The starting design is a 72-residue helical minibinder, and its target is a bacterial four helix bundle protein.

Target sequence: MYSLKWHKNLSEEKWFNRSRGQQVLMIANELNRAKNHIVTGRTDSVNECYERAFELTDLTSSDPKWRGKLKELRRFREVLAMQYTAEKKDIRMNTLLYIHLIRLSAEASRLLFPAKTIPK

Starting binder: MREKFIEIIRKLFPDYKDDEYIEKQADELENAKTKEELYLHILAVGFEIADELGETSENFIKKFKKIRKEID

Here is the predicted structure of the unmutated complex.
Amino acid sequence: MYSLKWHKNLSEEKWFNRSRGQQVLMIANELNRAKNHIVTGRTDSVNECYERAFELTDLTSSDPKWRGKLKELRRFREVLAMQYTAEKKDIRMNTLLYIHLIRLSAEASRLLFPAKTIPK
Amino acid sequence: MREKFIEIIRKLFPDYKDDEYIEKQADELENAKTKEELYLHILAVGFEIADELGETSENFIKKFKKIRKEID
């Protein structure tokens, strides 16, 4: 049985049973939390959020539901790693990571940004 | 946003009794400024609470959408 540093009660079975949208939202919330810690200068807390995001991203990349988008997940992880290793956390890069991630799932996008009335 | 988060979580899960967890999660919204930030945190926390209570994600999302519509 493998052990995650931050998600100790989370199994592949539990995670893979979540929809792609749920998985995206859970990862995106760590970036939401990281943004707030960047604003307050709490760099250790920012790194914890990113470490949690790495764990969920890696678990998500193992989920067969994502085989058609593995390239996109790996690119997200690569850019997240650049942000994680930076001594000074760029809040704009955090926002770009967040936006890119949410756009991988129409379900996640619709839950955060409900459809507006059609103008015509 | 802290008080709005608590209000909404309690509406969504009236039988959920871990007030300490709810308060701790509300603290994460210390610097939140948008409804999007609020909704994302509610969704993430709500998925965890729903799973703990045995409520389906589908039912939770239905309740969330209803509350979101009232706020919007």

The structures here are predicted, and every statement about binding comes from scoring their interfaces, with nothing measured.

The binder lays helix 3 along the target. Its L40 nestles among target L25, A28, N29, N32, Y98 and L112, while its acidic E37, E48 and D51 pair with target K35, R18 and K14, respectively. Binder helix 2 meets target R33 and N36, and helix 4 reaches the stretch from target R110 to P114. Each candidate is made from, and compared with, the best design so far, called the baseline.

## Candidate 1: F47Q + K65W

Binder F47, on helix 3, lies against target Q22, L25 and M26, while binder K65, on helix 4, touches target L111. With both mutated, computed binding goes down.

Q47 reaches target R18 and Q22 but leaves L25 and M26, and W65 adds contact with target R110 and P114. Lost hydrophobic packing at 47 may outweigh that gain, though the two effects are not separated.

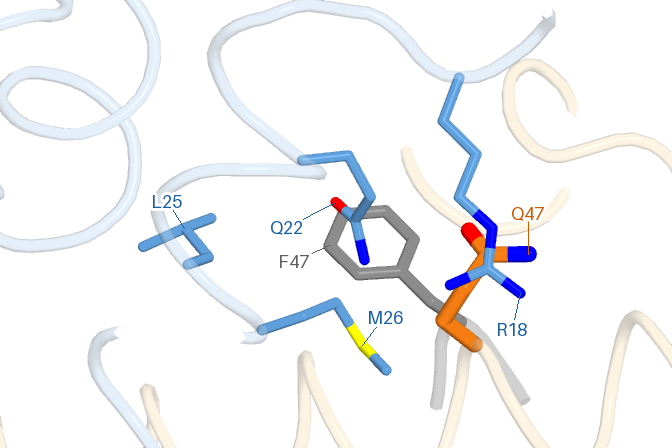
F47Q, with the old side chain in gray, the new one in orange, and target R18, Q22, L25 and M26 in blue. Throughout, dashed lines are the polar contacts of just the one model drawn; the text goes by what most predictions agree on, which may be fewer bonds.

## Candidate 2: R68L

From binder helix 4, R68 hydrogen-bonds to the backbone of target R110 and L111 and rests on P114. Predicted affinity falls sharply with leucine here.

The model can no longer place the binder reliably. A leucine side chain cannot donate hydrogen bonds, which suggests that arginine's hold on the target backbone anchors this end of the interface.

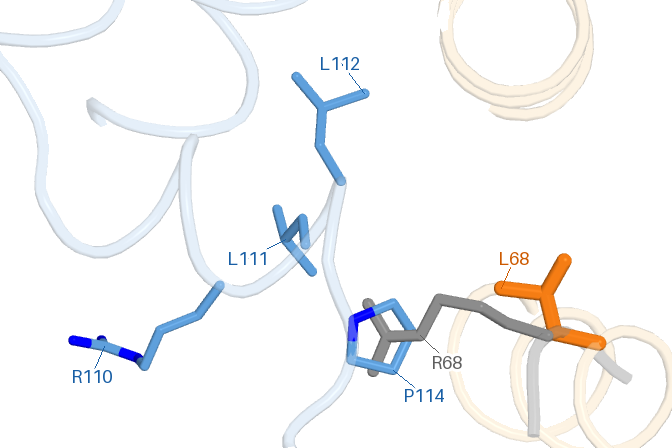
R68L beside target R110, L111, L112 and P114.

## Candidate 3: H41D

Binder H41, in helix 3, forms a hydrogen bond with target N29. Aspartate in its place sends computed binding up, and H41D joins the baseline.

D41 keeps that bond and adds a salt bridge to target R33. The arginine gives up its salt bridge with binder E28 and gains a hydrogen bond with binder Q25. A negative charge at 41 probably offers it a better-placed partner.

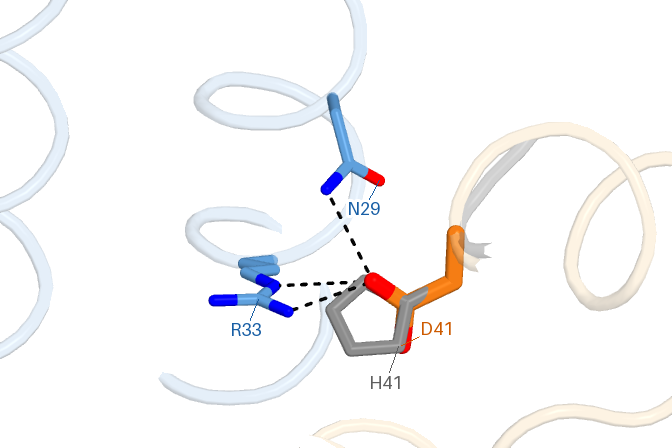
H41D with target N29 and R33.

## Candidate 4: E37D

This mutation shortens binder E37, a helix 3 residue that touches target N32 and pairs with target K35. Predicted affinity is essentially unchanged, so the baseline keeps glutamate.

D37 retains the salt bridge and hydrogen-bonds to target N32. Either acid seems able to reach the lysine.

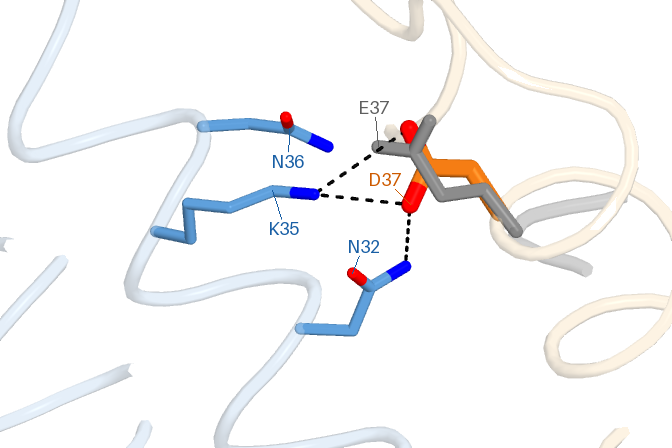
E37D near target N32, K35 and N36.

## Candidate 5: E28L + F47A

On binder helix 2, E28 leans on target R33, with a hydrogen bond to H37 and a backbone hydrogen bond to N36. Binder F47 covers target Q22, L25 and M26. By the model, the double mutant is far less likely to bind.

L28 still touches target R33 but loses those bonds, and A47 only grazes target R18 and Q22. Either loss could be responsible, and a salt bridge gained between binder E30 and target R42 does not compensate.

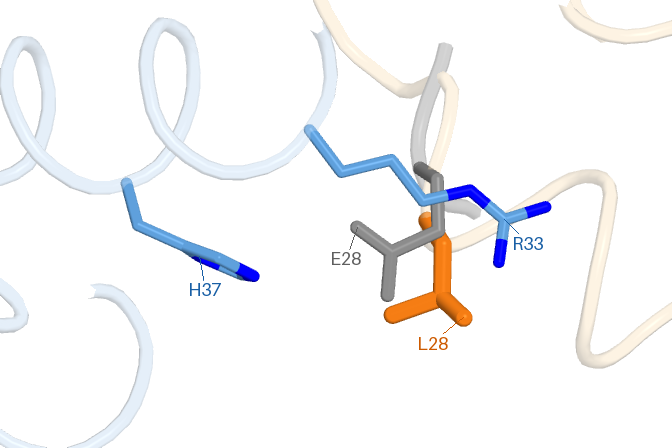
E28L with target R33 and H37.

## Candidate 6: E37I + D41S

Binder E37 and D41 form salt bridges from helix 3 to target K35 and R33, respectively. When both become neutral, predicted affinity falls.

I37 rests against target N32 and S41 hydrogen-bonds to it, but both salt bridges are gone, as is the bond from 41 to target N29. This basic patch appears to favor acidic partners.

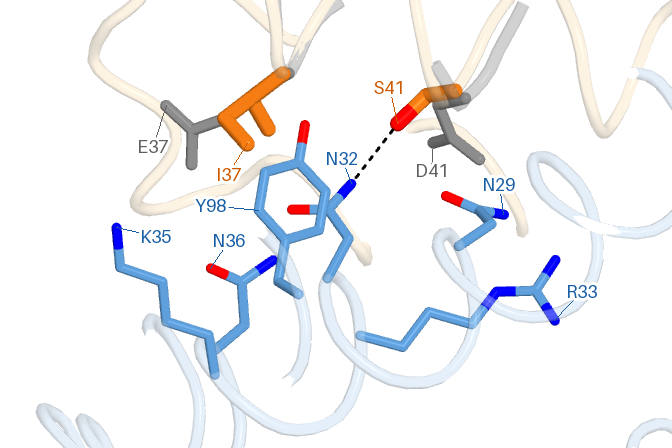
E37I + D41S among target N29, N32, R33, K35, N36 and Y98.

## Candidate 7: E28Q + L43K

Binder E28, which contacts target R33, N36 and H37, loses its charge. Binder L43, on helix 3 against target L111, gains one. Computed binding goes down steeply.

No dependable bound arrangement emerges, so there are no new contacts to interpret. This candidate alone cannot tell us which mutation is responsible.

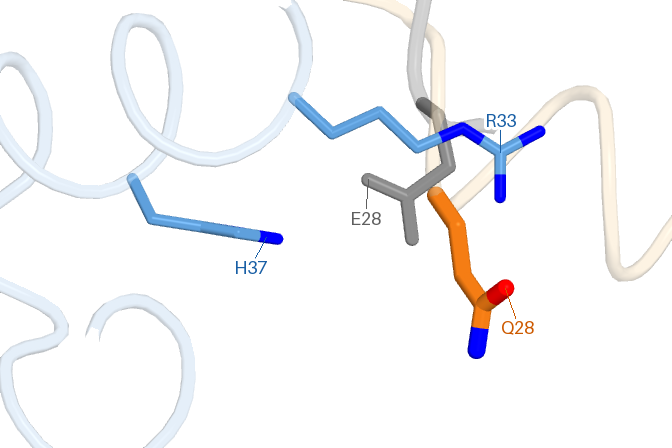
E28Q, laid onto the earlier design's pose, with target R33 and H37.

## Candidate 8: L43K

Here binder L43, the neighbor of target L111, becomes lysine while E28 stays. Again the model finds binding much less likely.

The binder's placement remains uncertain, so L43K is sufficient for a large loss without E28Q. The likely cost is burying a charge in hydrophobic surroundings.

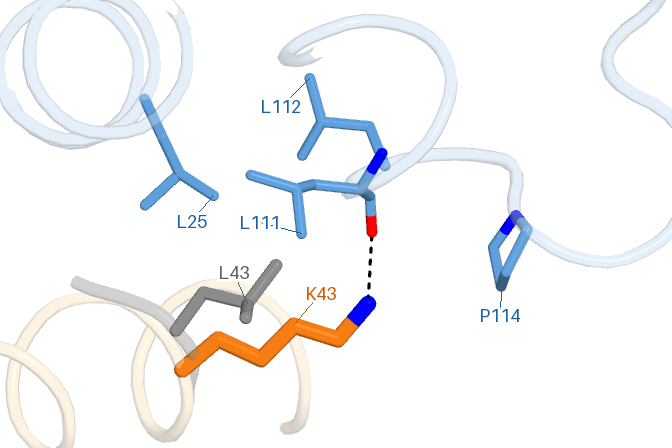
L43K amid target L25, L111, L112 and P114.

## Candidate 9: Y39L + V45E

Both binder residues sit on helix 3 and make only glancing contact, Y39 with target L112 and V45 with target R33. Predicted affinity falls for this pair.

L39 remains marginal and E45 forms a salt bridge with target R33, but binder F47 slips off target L25. The mutations may disturb how helix 3 sits, at a cost the added charge pair cannot repay.

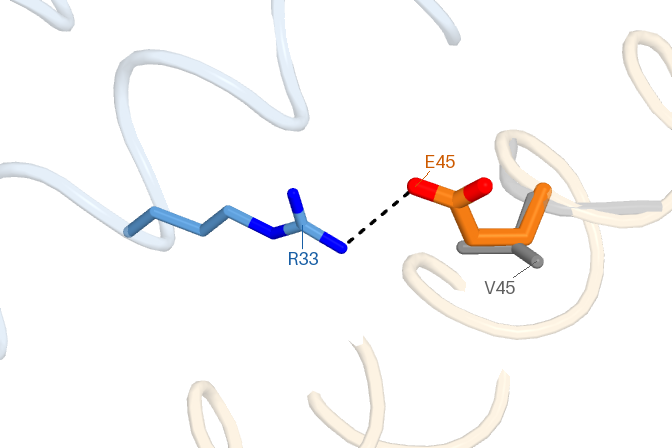
V45E next to target R33.

## Candidate 10: D41T + I61Y

Binder D41 bonds with target N29 and R33, whereas binder I61, on helix 4, only brushes target L111. Changing them together makes binding less likely in the model.

Y61 presses against target L111 and hydrogen-bonds to Q22, but T41 loses the aspartate's hydrogen bond and salt bridge. As in candidate 6, removing this acid is a plausible cause, though neither candidate isolates it.

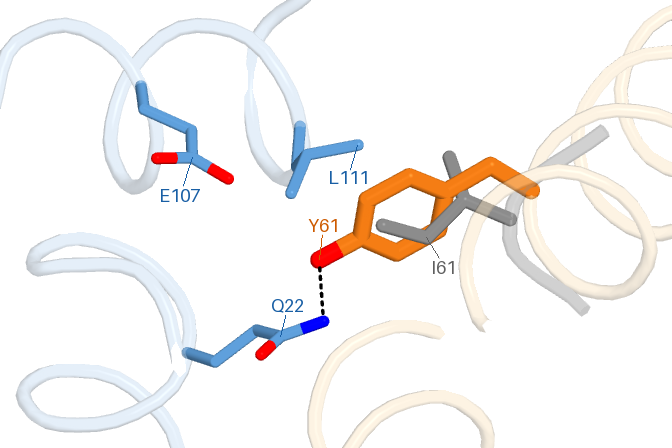
I61Y with target Q22, E107 and L111.

## Candidate 11: D72E

The binder's terminal residue, D72, just reaches target P114. Lengthening it leaves computed binding about level, and the mutation is not kept.

E72 finds no lasting partner on the target, as might be expected of a flexible chain end.

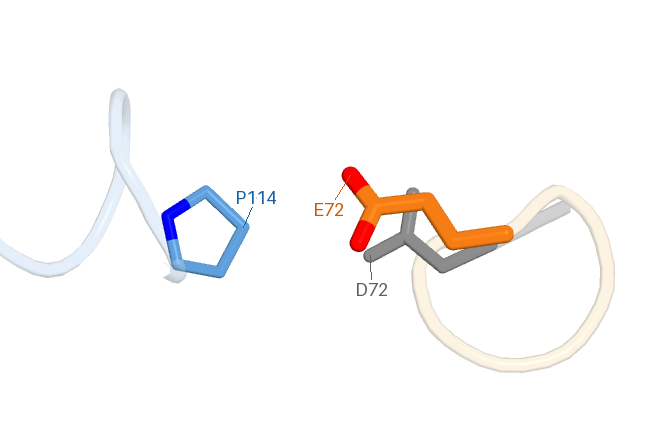
D72E near target P114.

## Candidate 12: D19E + L40V

Binder D19, on helix 2, has no consistent target contact, while binder L40 is surrounded by target L25, A28, N29, N32, Y98 and L112. Predicted affinity rises, and both mutations enter the baseline.

E19 stays off the interface, and V40 touches only target N29, N32 and L112. Nearby, binder E37 regains a backbone hydrogen bond to target N32 and settles against K35, and binder D41 closes on target N29. The smaller valine may let helix 3 sit closer, although a contribution from D19E cannot be excluded.

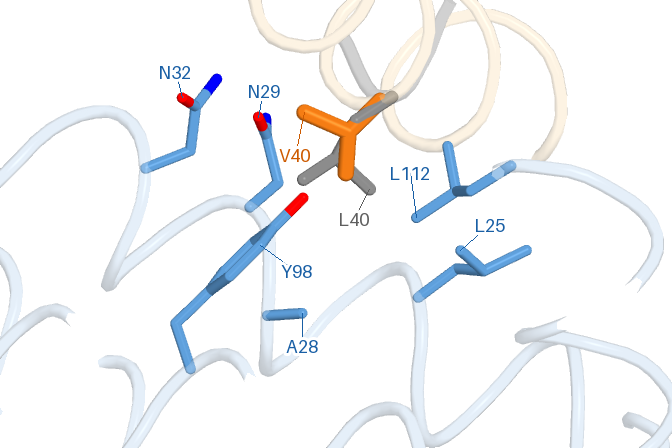
L40V among target L25, A28, N29, N32, Y98 and L112.

## Candidate 13: I8V + S57A

Binder I8, on helix 1, makes no sustained contact with the target, and binder S57, on helix 4, hydrogen-bonds to target Q22. The model rates this candidate more likely to bind, making it the new baseline.

V8 also lacks a target partner, and A57 only skims target Q22. The contacts do not explain the gain. Alanine's preference for helices is one possibility, but neither mutation is tested alone.

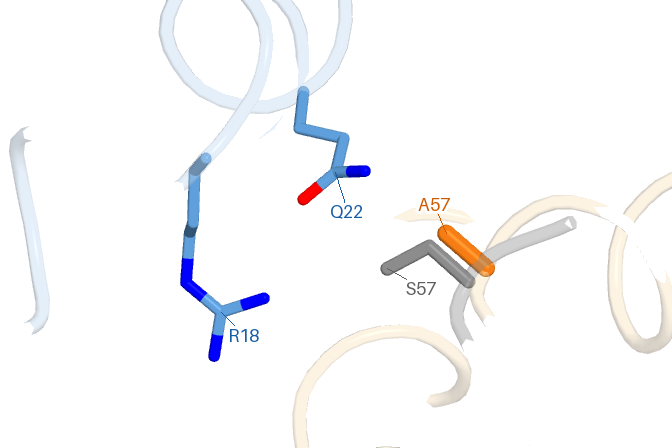
S57A with target R18 and Q22.

## Candidate 14: L43A

In the current baseline, binder L43 rests against target L25. Trimming it to alanine brings a large fall in predicted affinity.

A43 no longer holds contact with the target. Binder A44 also leaves target M26, and binder I61 leaves target L111, although binder K65 now touches it. Together with L43K, this suggests that the position needs both bulk and hydrophobic character.

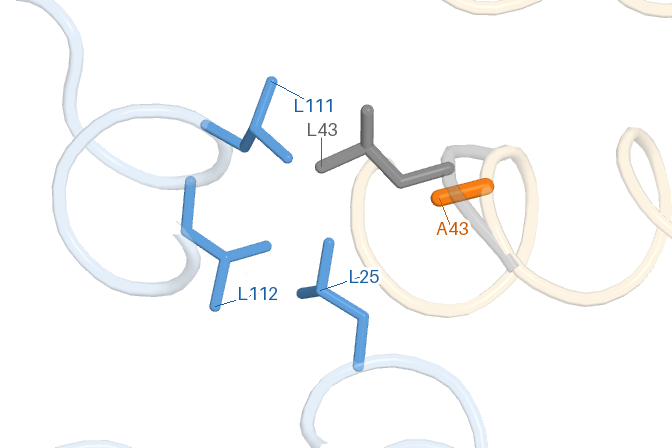
L43A beside target L25, L111 and L112.

## Candidate 15: F47N

Binder F47, whose ring spans target Q22, L25 and M26, now changes by itself. Computed binding goes down.

N47 hydrogen-bonds to target Q22 and touches R18 but abandons L25 and M26, and binder E37 loses its hold on target N32. Glutamine and alanine also left that leucine and methionine, so a large nonpolar side chain probably suits this patch.

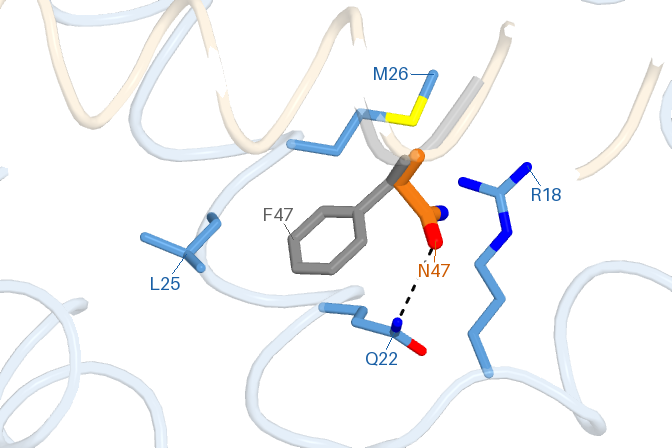
F47N with target R18, Q22, L25 and M26.

## Candidate 16: F5Y

This mutation adds a hydroxyl to binder F5, a helix 1 residue with no regular target contact. Predicted affinity rises, and F5Y is kept.

Y5 makes only faint contact with target R33. Its hydroxyl may suit that polar edge, but so light a touch does not establish the reason.

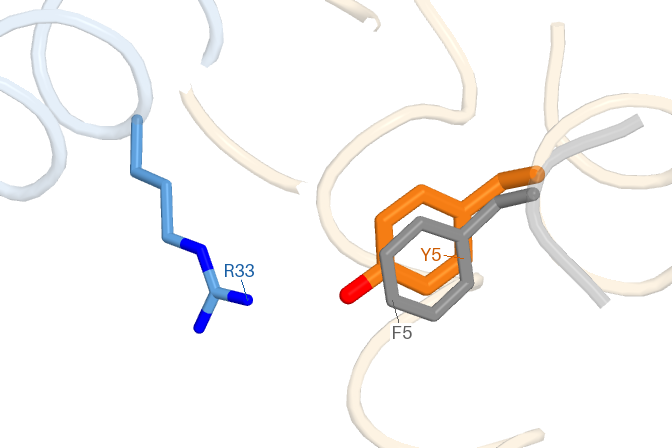
F5Y near target R33.

## The resulting design

The best design carries F5Y + I8V + D19E + L40V + H41D + S57A. Its computed binding is far above that of the start, and its interface is predicted with confidence.

Final binder: MREKYIEVIRKLFPDYKDEEYIEKQADELENAKTKEELYVDILAVGFEIADELGETAENFIKKFKKIRKEID

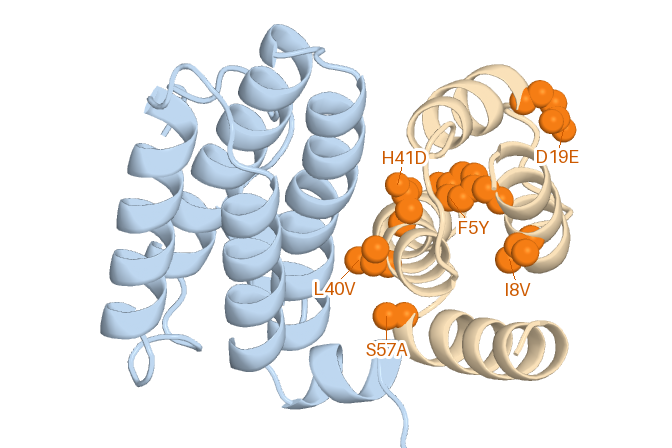
The whole final complex, with the target in pale blue, the binder in pale orange and side chains that differ from the start as orange spheres.

## What this target wants

The predictions favor a binder whose helix 3 has a hydrophobic center: leucine at 43 against target L25, and phenylalanine at 47 over target L25 and M26. A compact valine fits at 40, though it was tested only alongside D19E.

Around that center, they favor acids facing the target's basic residues, notably aspartate at 41 for target R33 and either acid at 37 for target K35. Binder E48 and D51, never varied, pair with target R18 in the final model. On helix 4, arginine at 68 is favored for bonding to the target backbone around L111.

By the model, the changes to avoid are shrinking or charging binder L43, making F47 small or polar, and trading R68 for a nonpolar residue such as leucine. Neutralizing binder E28, E37 or D41 also looks unfavorable, although that evidence comes only from paired mutations.